# A nanobody against an Actinomadura LysR-domain protein

Let's begin with a tryptophan. It sat in a loop of our target, a LysR substrate-binding domain-containing protein from Actinomadura, in a site rich in arginines. The structures and changes in binding that follow were all computed, and none was measured.

The target: MAGGTPVWSEKNGSYVASRPSWKAPAEQIGTTRAVVRAAGPDGVALMPIAFMRIVPMLSADVHAVSPNHHYLSLVPAPPEFIEDRRLLNAAVRGPRSRKPGLEEFRRALGRVGVTVACTLPWDRRGIALLDAAGWTERKRIRMLVCSFPPKG

The starting nanobody: QVQLVESGGGLVQAGGSLRLSCAASGSIGSIEAMGWYRQAPGKERELVAAISSGGSIDYADSVKGRFTISRDNAKNTVYLQMNSLKPEDTAVYYCNFFIALGDDDDGGFDFYWGKGTPVTVSS

Structure prediction before any mutation:
């Protein structure tokens, strides 16, 4: 799985998913690879779903919060597990997404064990939420702006 | 399927201007953001400008004050006005749209990319 050929979303405007030699847009793959590296060994990456779905193709050790956009509707899991992940996904989905409350977001980050959380650069409400949660170490990683857990 | 068509590229002398357009056609979900990236030969593709559905704008530092992104939501079109062009702006320019994959729930969003339009700025 890790390091293999990426599989494309069928709704992508590219025709690549239907052709064996065609690959995911290099920018999305490159961004995801860099975030996986930043997540660290056995890390857990939170990103918009367009990037999280690529994580399993690039790493056996780093996990996405939600590895594909149907994951949470299919997994037989307790409500808290599902709610934490829905809440985290909404936080980074984009600027129009309803953002969770700060305390529940901070708790979900901890319970899920997120090691890197990335938003789109223009998702200012998502960035502000991470900032308020104490995730103030931040850098641009290609297509994304990534925040890291507070020290100590 | 969604198709993105860029236009407005070409050859221009340094100090000149170009206006890029990118229109989306086909069956489109909700558009969260529209943007422009560029890729010079031998370099990684980089963000030039993006505009969200809520009006937030992000520019690369190298183009601030020279480039202006705008949109026409009724036409699903994004524009890039490029002024005071420099040879280092020479690149293939790609538009992209960040579009909903389905309904509001767990569907998420994905990027759709245009084929690119070349811009060459000569000295």
């Amino acid at each position: 799985m890790a390091g293999g050929t990426p599989v494309w979303s069928e709704k992508n405007g590219s025709y690549v998913a239907s052709r064996p030699s065609w690959k995911a847009p290099a920018e999305q793959i490159g961004t995801t690879r860099a975030v996986v590296r930043a997540a660290g060994p056995d890390g857990v990456a939170l990103m918009p779903i367009a990037f999280m779905r690529i994580v399993p193709m690039l790493s056996a050790d780093v996990h996405a919060v939600s590895p594909n956009h149907h994951y949470l509707s299919l997994v037989p899991a307790p409500p808290e597990f599902i709610e934490d992940r829905r809440l985290l996904n909404a936080a980074v989905r984009g600027p129009r997404s309803r953002k969770p409350g700060l305390e529940e977001f901070r708790r979900a980050l901890g319970r899920v064990g997120v090691t890197v959380a990335c938003t789109l650069p223009w998702d200012r409400r998502g960035i502000a939420l991470l900032d308020a949660a104490g995730w103030t170490e931040r850098k641009r990683i290609r297509m994304l702006v990534c925040s890291f857990p507070p020290k100590g | 399927q969604v198709q993105l068509v860029e236009s407005g590229g070409g050859l221009v002398q340094a100090g000149g201007s170009l206006r890029l357009s990118c229109a989306a056609s086909g069956s489109i979900g909700s558009i969260e953001a529209m943007g422009w990236y560029r890729q010079a030969p031998g370099k990684e593709r980089e963000l030039v400008a993006a505009i969200s559905s809520g009006g937030s704008i992000d520019y690369a530092d190298s183009v601030k004050g020279r480039f202006t992104i705008s949109r026409d939501n009724a036409k699903n079109t994004v524009y890039l006005q490029m002024n005071s062009l420099k040879p280092e702006d020479t690149a293939v320019y790609y538009c992209n749209f960040f579009i909903a994959l389905g309904d509001d729930d767990d569907g998420g969003f994905d990027f759709y990319w245009g084929k690119g339009t070349p811009v060459t700025v000569s000295s």

Numbering runs sequentially along each chain, without an antibody scheme. Our tryptophan was the target's W122, and the binder's A33, A50 and F111 rested against it.

## 1. F98Y

In this binder, F98Y greatly boosted predicted binding. The CDR3 phenylalanine had leaned on the target's L120. Tyrosine kept that contact and added a hydrogen bond to the backbone of the target's R93, so its hydroxyl probably explained the gain. The mutation was kept.

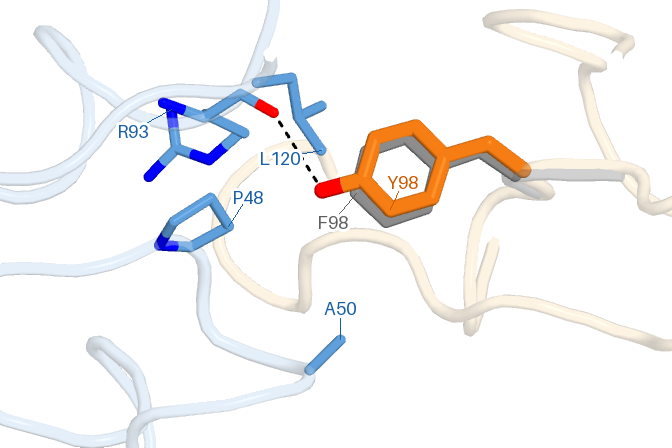
F98Y near the target's R93 and L120, with the old side chain gray, the new one orange and target residues blue. Throughout, dashed lines are the polar contacts of just the one model drawn; the text counts only contacts that most of the models share.

## 2. G107N and F109Y

With G107N and F109Y present, modelled binding appeared enhanced. In CDR3, asparagine reached the target's H69, where glycine had no steady partner, while tyrosine lay against the target's R93 as phenylalanine had. The binder's D106 also gained a salt bridge to R93, though its E32 lost contacts with the target's R96. Both mutations went forward, their contributions unseparated.

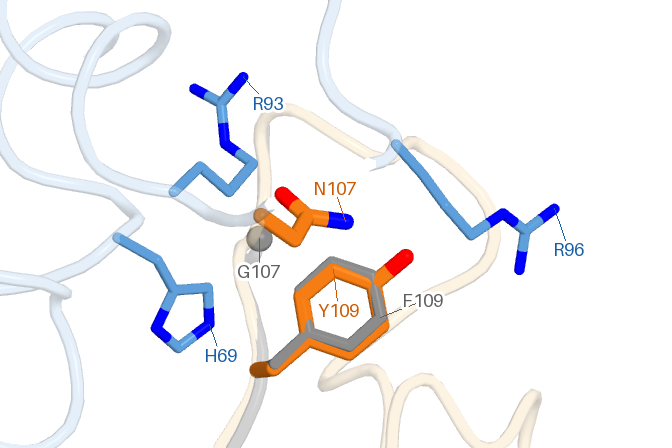
G107N and F109Y with the target's H69, R93 and R96.

## 3. D58Y and D105E

Next came D58Y with D105E, and the predicted hold on the target was tighter. In CDR2, aspartate 58 had only grazed the target. Tyrosine covered the target's P121 and W122 and hydrogen-bonded to its R140, a plausible use of both ring and hydroxyl. In CDR3, glutamate 105 preserved the backbone hydrogen bond to the target's R93. Both were kept.

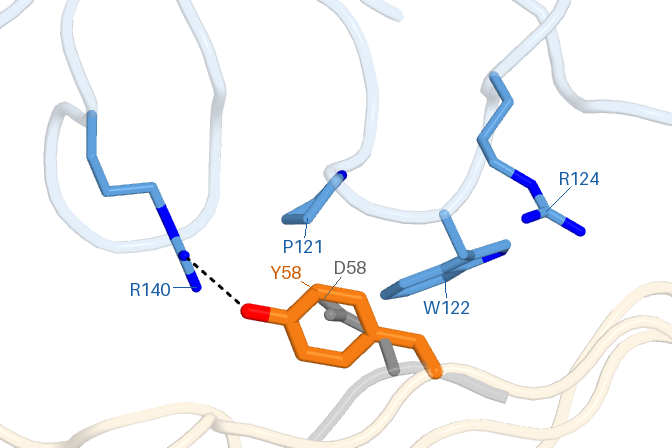
D58Y with the target's P121, W122, R124 and R140.

## 4. Y98F

In this model, Y98F appeared to leave the binder far worse at binding. The ring still met the target's L120, but the hydrogen bond to the R93 backbone vanished, which again pointed to the hydroxyl. Tyrosine stayed.

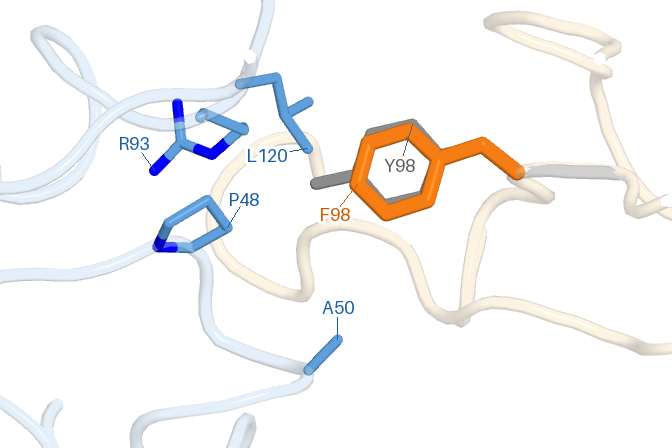
Y98F near the target's R93 and L120, with the old binder laid onto the new pose.

## 5. Y112Q

Relative to the best design so far, Y112Q made a better predicted binder. Neither side chain at this CDR3 position touched the target steadily, so the contacts did not explain the gain. Glutamine was carried forward.

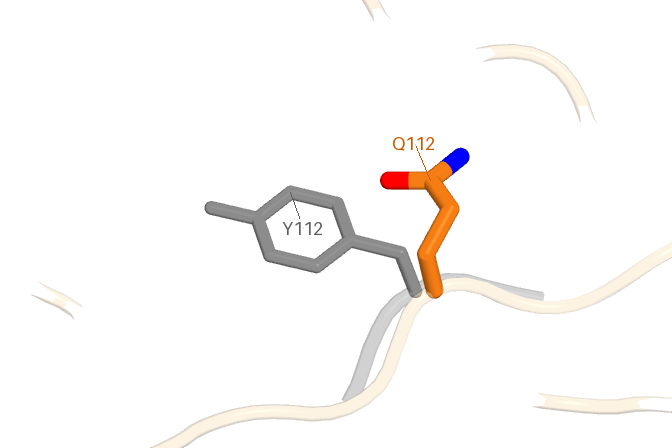
Y112Q, with no target residue close enough to draw.

## 6. Y58D and E105D

Together, Y58D and E105D reduced predicted binding. Aspartate 58 gave up the packing on the target's P121 and W122 and the hydrogen bond to R140. In the best design so far, glutamate 105 had also formed a salt bridge with the target's R93 and a hydrogen bond to S97, but the shorter aspartate kept only the backbone bond to R93. Either loss could have mattered, and both mutations were dropped.

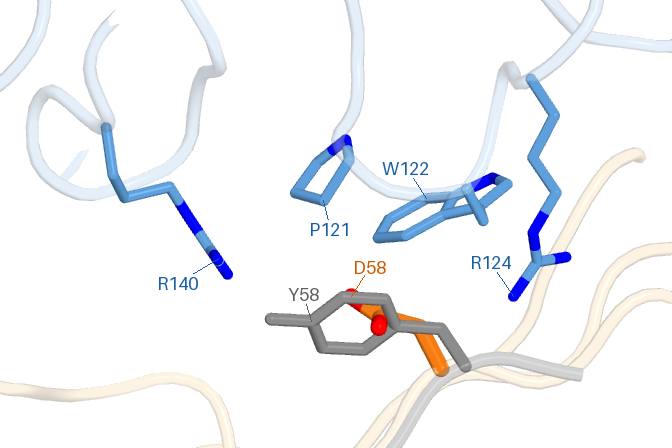
Y58D with the target's P121, W122, R124 and R140.

## 7. L101N and F111Y

In the presence of L101N and F111Y, computed binding appeared sharply diminished. In CDR3, leucine had rested on the target's R53 and H69, and phenylalanine had nestled among its Q28, A50, F51, L120, W122 and M143. That largely nonpolar pocket might resist a hydroxyl, but the pair gave no reliable pose, so the cause stayed open. Neither was kept.

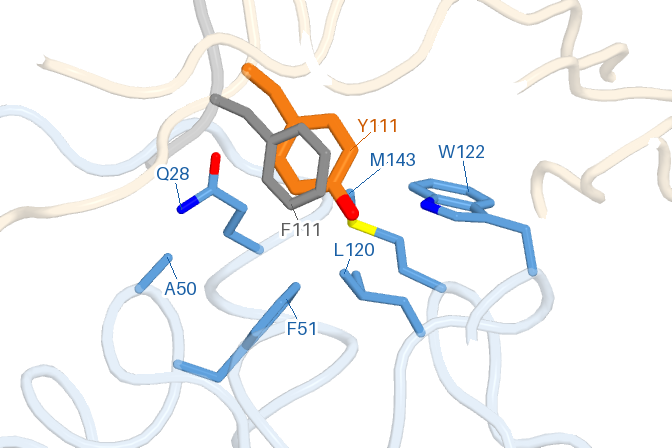
F111Y among the target's Q28, A50, F51, L120, W122 and M143.

## 8. L101R

With L101R alone, the predicted hold was looser. Leucine's packing against the target's R53 and H69 gave way to a positive charge close to R53, and the two arginines presumably repelled each other. Leucine remained.

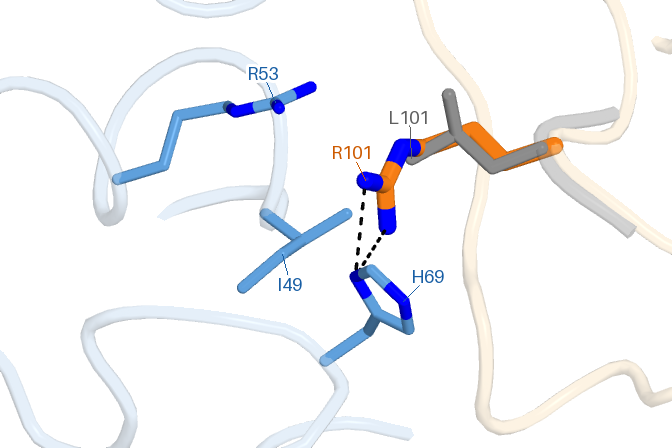
L101R with the target's I49, R53 and H69.

## 9. A33P and S52T

A33P with S52T left the modelled binder much worse at binding. In CDR1, proline touched the target's W122 as alanine had. In CDR2, threonine, like serine, only brushed P95 and W122 of the target. Yet the binder's Y58 lost its contacts with the target's P121 and R140, so perhaps these more constrained residues shifted the loops. The pair was discarded.

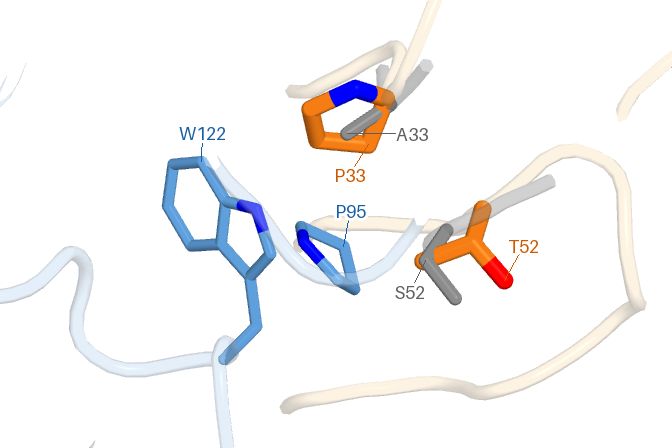
A33P and S52T beside the target's P95 and W122.

## 10. S52W and G108E

Against the best design so far, S52W with G108E made a far poorer predicted binder. Serine had skimmed the target's P95 and W122, and the CDR3 glycine its I49 and R93. Larger residues may have lacked room, but without a trustworthy pose that remained a guess. Both were dropped.

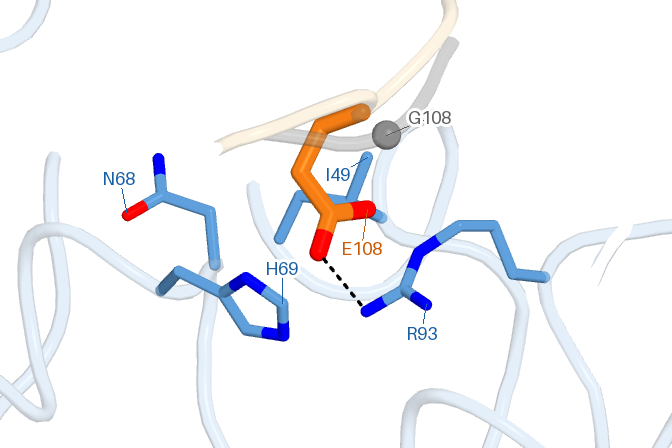
G108E with the target's I49, N68, H69 and R93.

## 11. Y98A and N107G

In this binder, Y98A and N107G greatly reduced predicted binding. Alanine lost both the packing on the target's L120 and the bond to the R93 backbone, while glycine hardly reached the target's H69. The binder's D110 also lost its salt bridge to the target's R53. Trial 4 suggested that removing the tyrosine could be enough, though glycine may have contributed. Neither was retained.

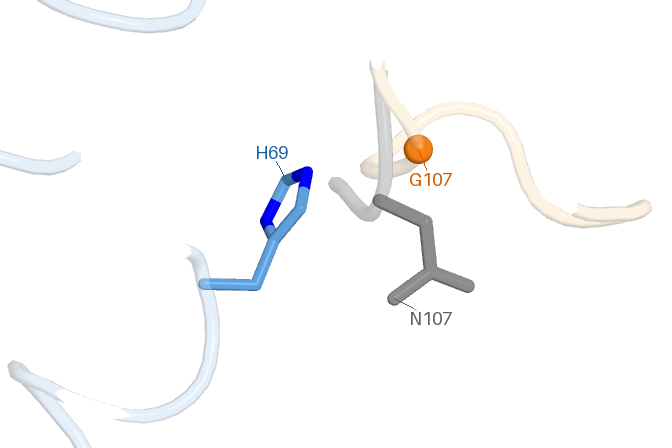
N107G beside the target's H69.

## 12. Y98W

With Y98W, modelled binding appeared greatly diminished. Tryptophan touched the target's W122 and M143 as well as L120, but lacked tyrosine's hydrogen bond to the R93 backbone. The binder's E105 lost its backbone bond to R93 too, and its D106 lost a salt bridge to the target's R86. Extra packing apparently could not replace those polar contacts, and tyrosine stayed.

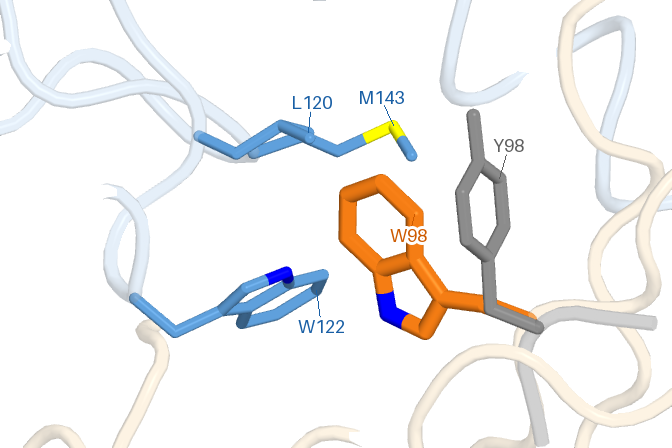
Y98W with the target's L120, W122 and M143, the old binder laid onto the new pose.

## 13. S30T

After S30T, the predicted hold was about the same. Neither serine nor threonine at this CDR1 position made steady contact with the target, so the added methyl probably had little to affect. Serine was retained.

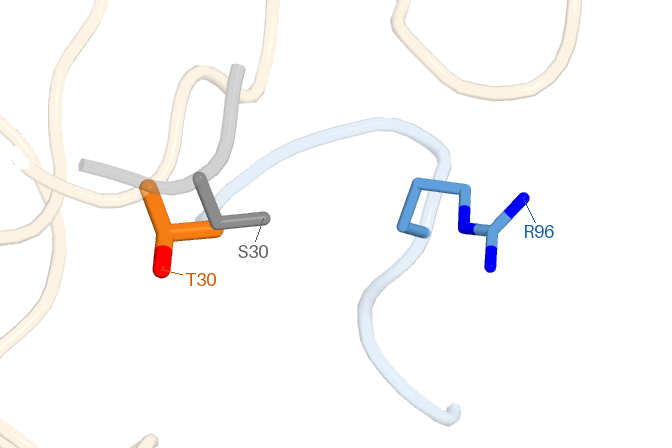
S30T with the target's R96.

## 14. Y109K

In this model, Y109K appeared to leave the binder far worse at binding. Lysine still lay against the target's R93, but it put a positive charge where a neutral ring had been. As in trial 8, repulsion was the likely problem, perhaps compounded by losing the ring. Tyrosine remained.

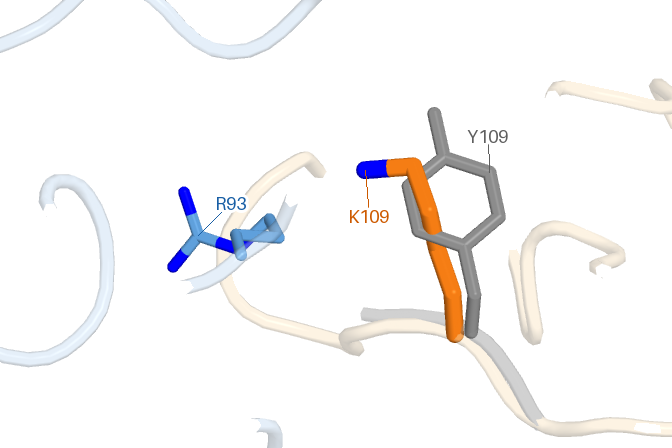
Y109K beside the target's R93.

## 15. S53P and L101F

Compared with the best design so far, S53P with L101F made a much poorer predicted binder. In CDR2, proline lost serine's hydrogen bond to the target's R96. Phenylalanine kept leucine's contact with the target's H69 but not with its R53. Either could have been responsible, and neither was kept.

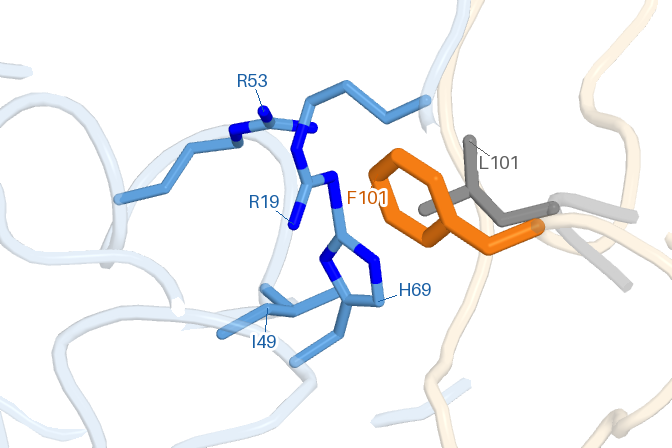
L101F with the target's R19, I49, R53 and H69.

## What this target wants

The best design overall came from trial 5. It carried D58Y, F98Y, D105E, G107N, F109Y and Y112Q, and was predicted to bind far better than the start.

Its sequence: QVQLVESGGGLVQAGGSLRLSCAASGSIGSIEAMGWYRQAPGKERELVAAISSGGSIYYADSVKGRFTISRDNAKNTVYLQMNSLKPEDTAVYYCNFYIALGDDEDNGYDFQWGKGTPVTVSS

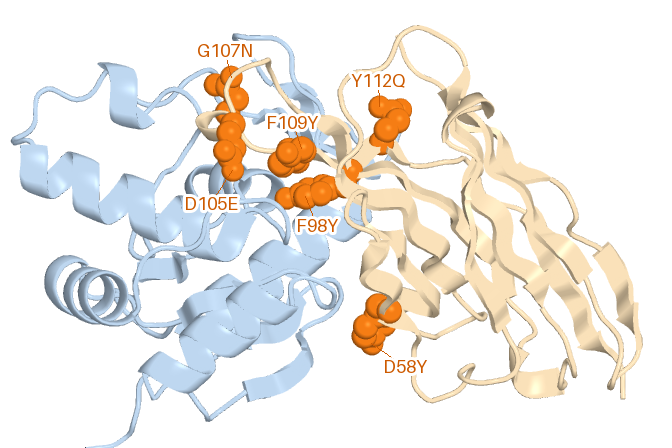
The final complex, with the target pale blue, the binder pale orange and the changed side chains as orange spheres.

So what did the predictions favor? Most clearly, they favored tyrosine at binder position 98, with its ring on the target's L120 and a hydrogen bond to the R93 backbone. Phenylalanine and tryptophan both fell well short.

Around the target's W122, they favored a nonpolar cover from the binder's A33, L47, A50, Y58 and F111, with framework residues Y37 and W113 on the neighboring M143. Facing the target's arginines, they favored acidic or neutral partners: E105, D106 and Y109 at R93, D110 and L101 at R53, and E32 and S53 at R96. The binder's N107 met the target's H69, and Q112 helped without steady contact. Many of these positions were never varied alone, so their individual worth remained uncertain.

Finally, the predictions argued against positive charge at binder positions 101 and 109. More tentatively, since these came only in pairs, they disfavored proline at 33 or 53, larger residues at 52 or 108, and a hydroxyl on the ring at 111.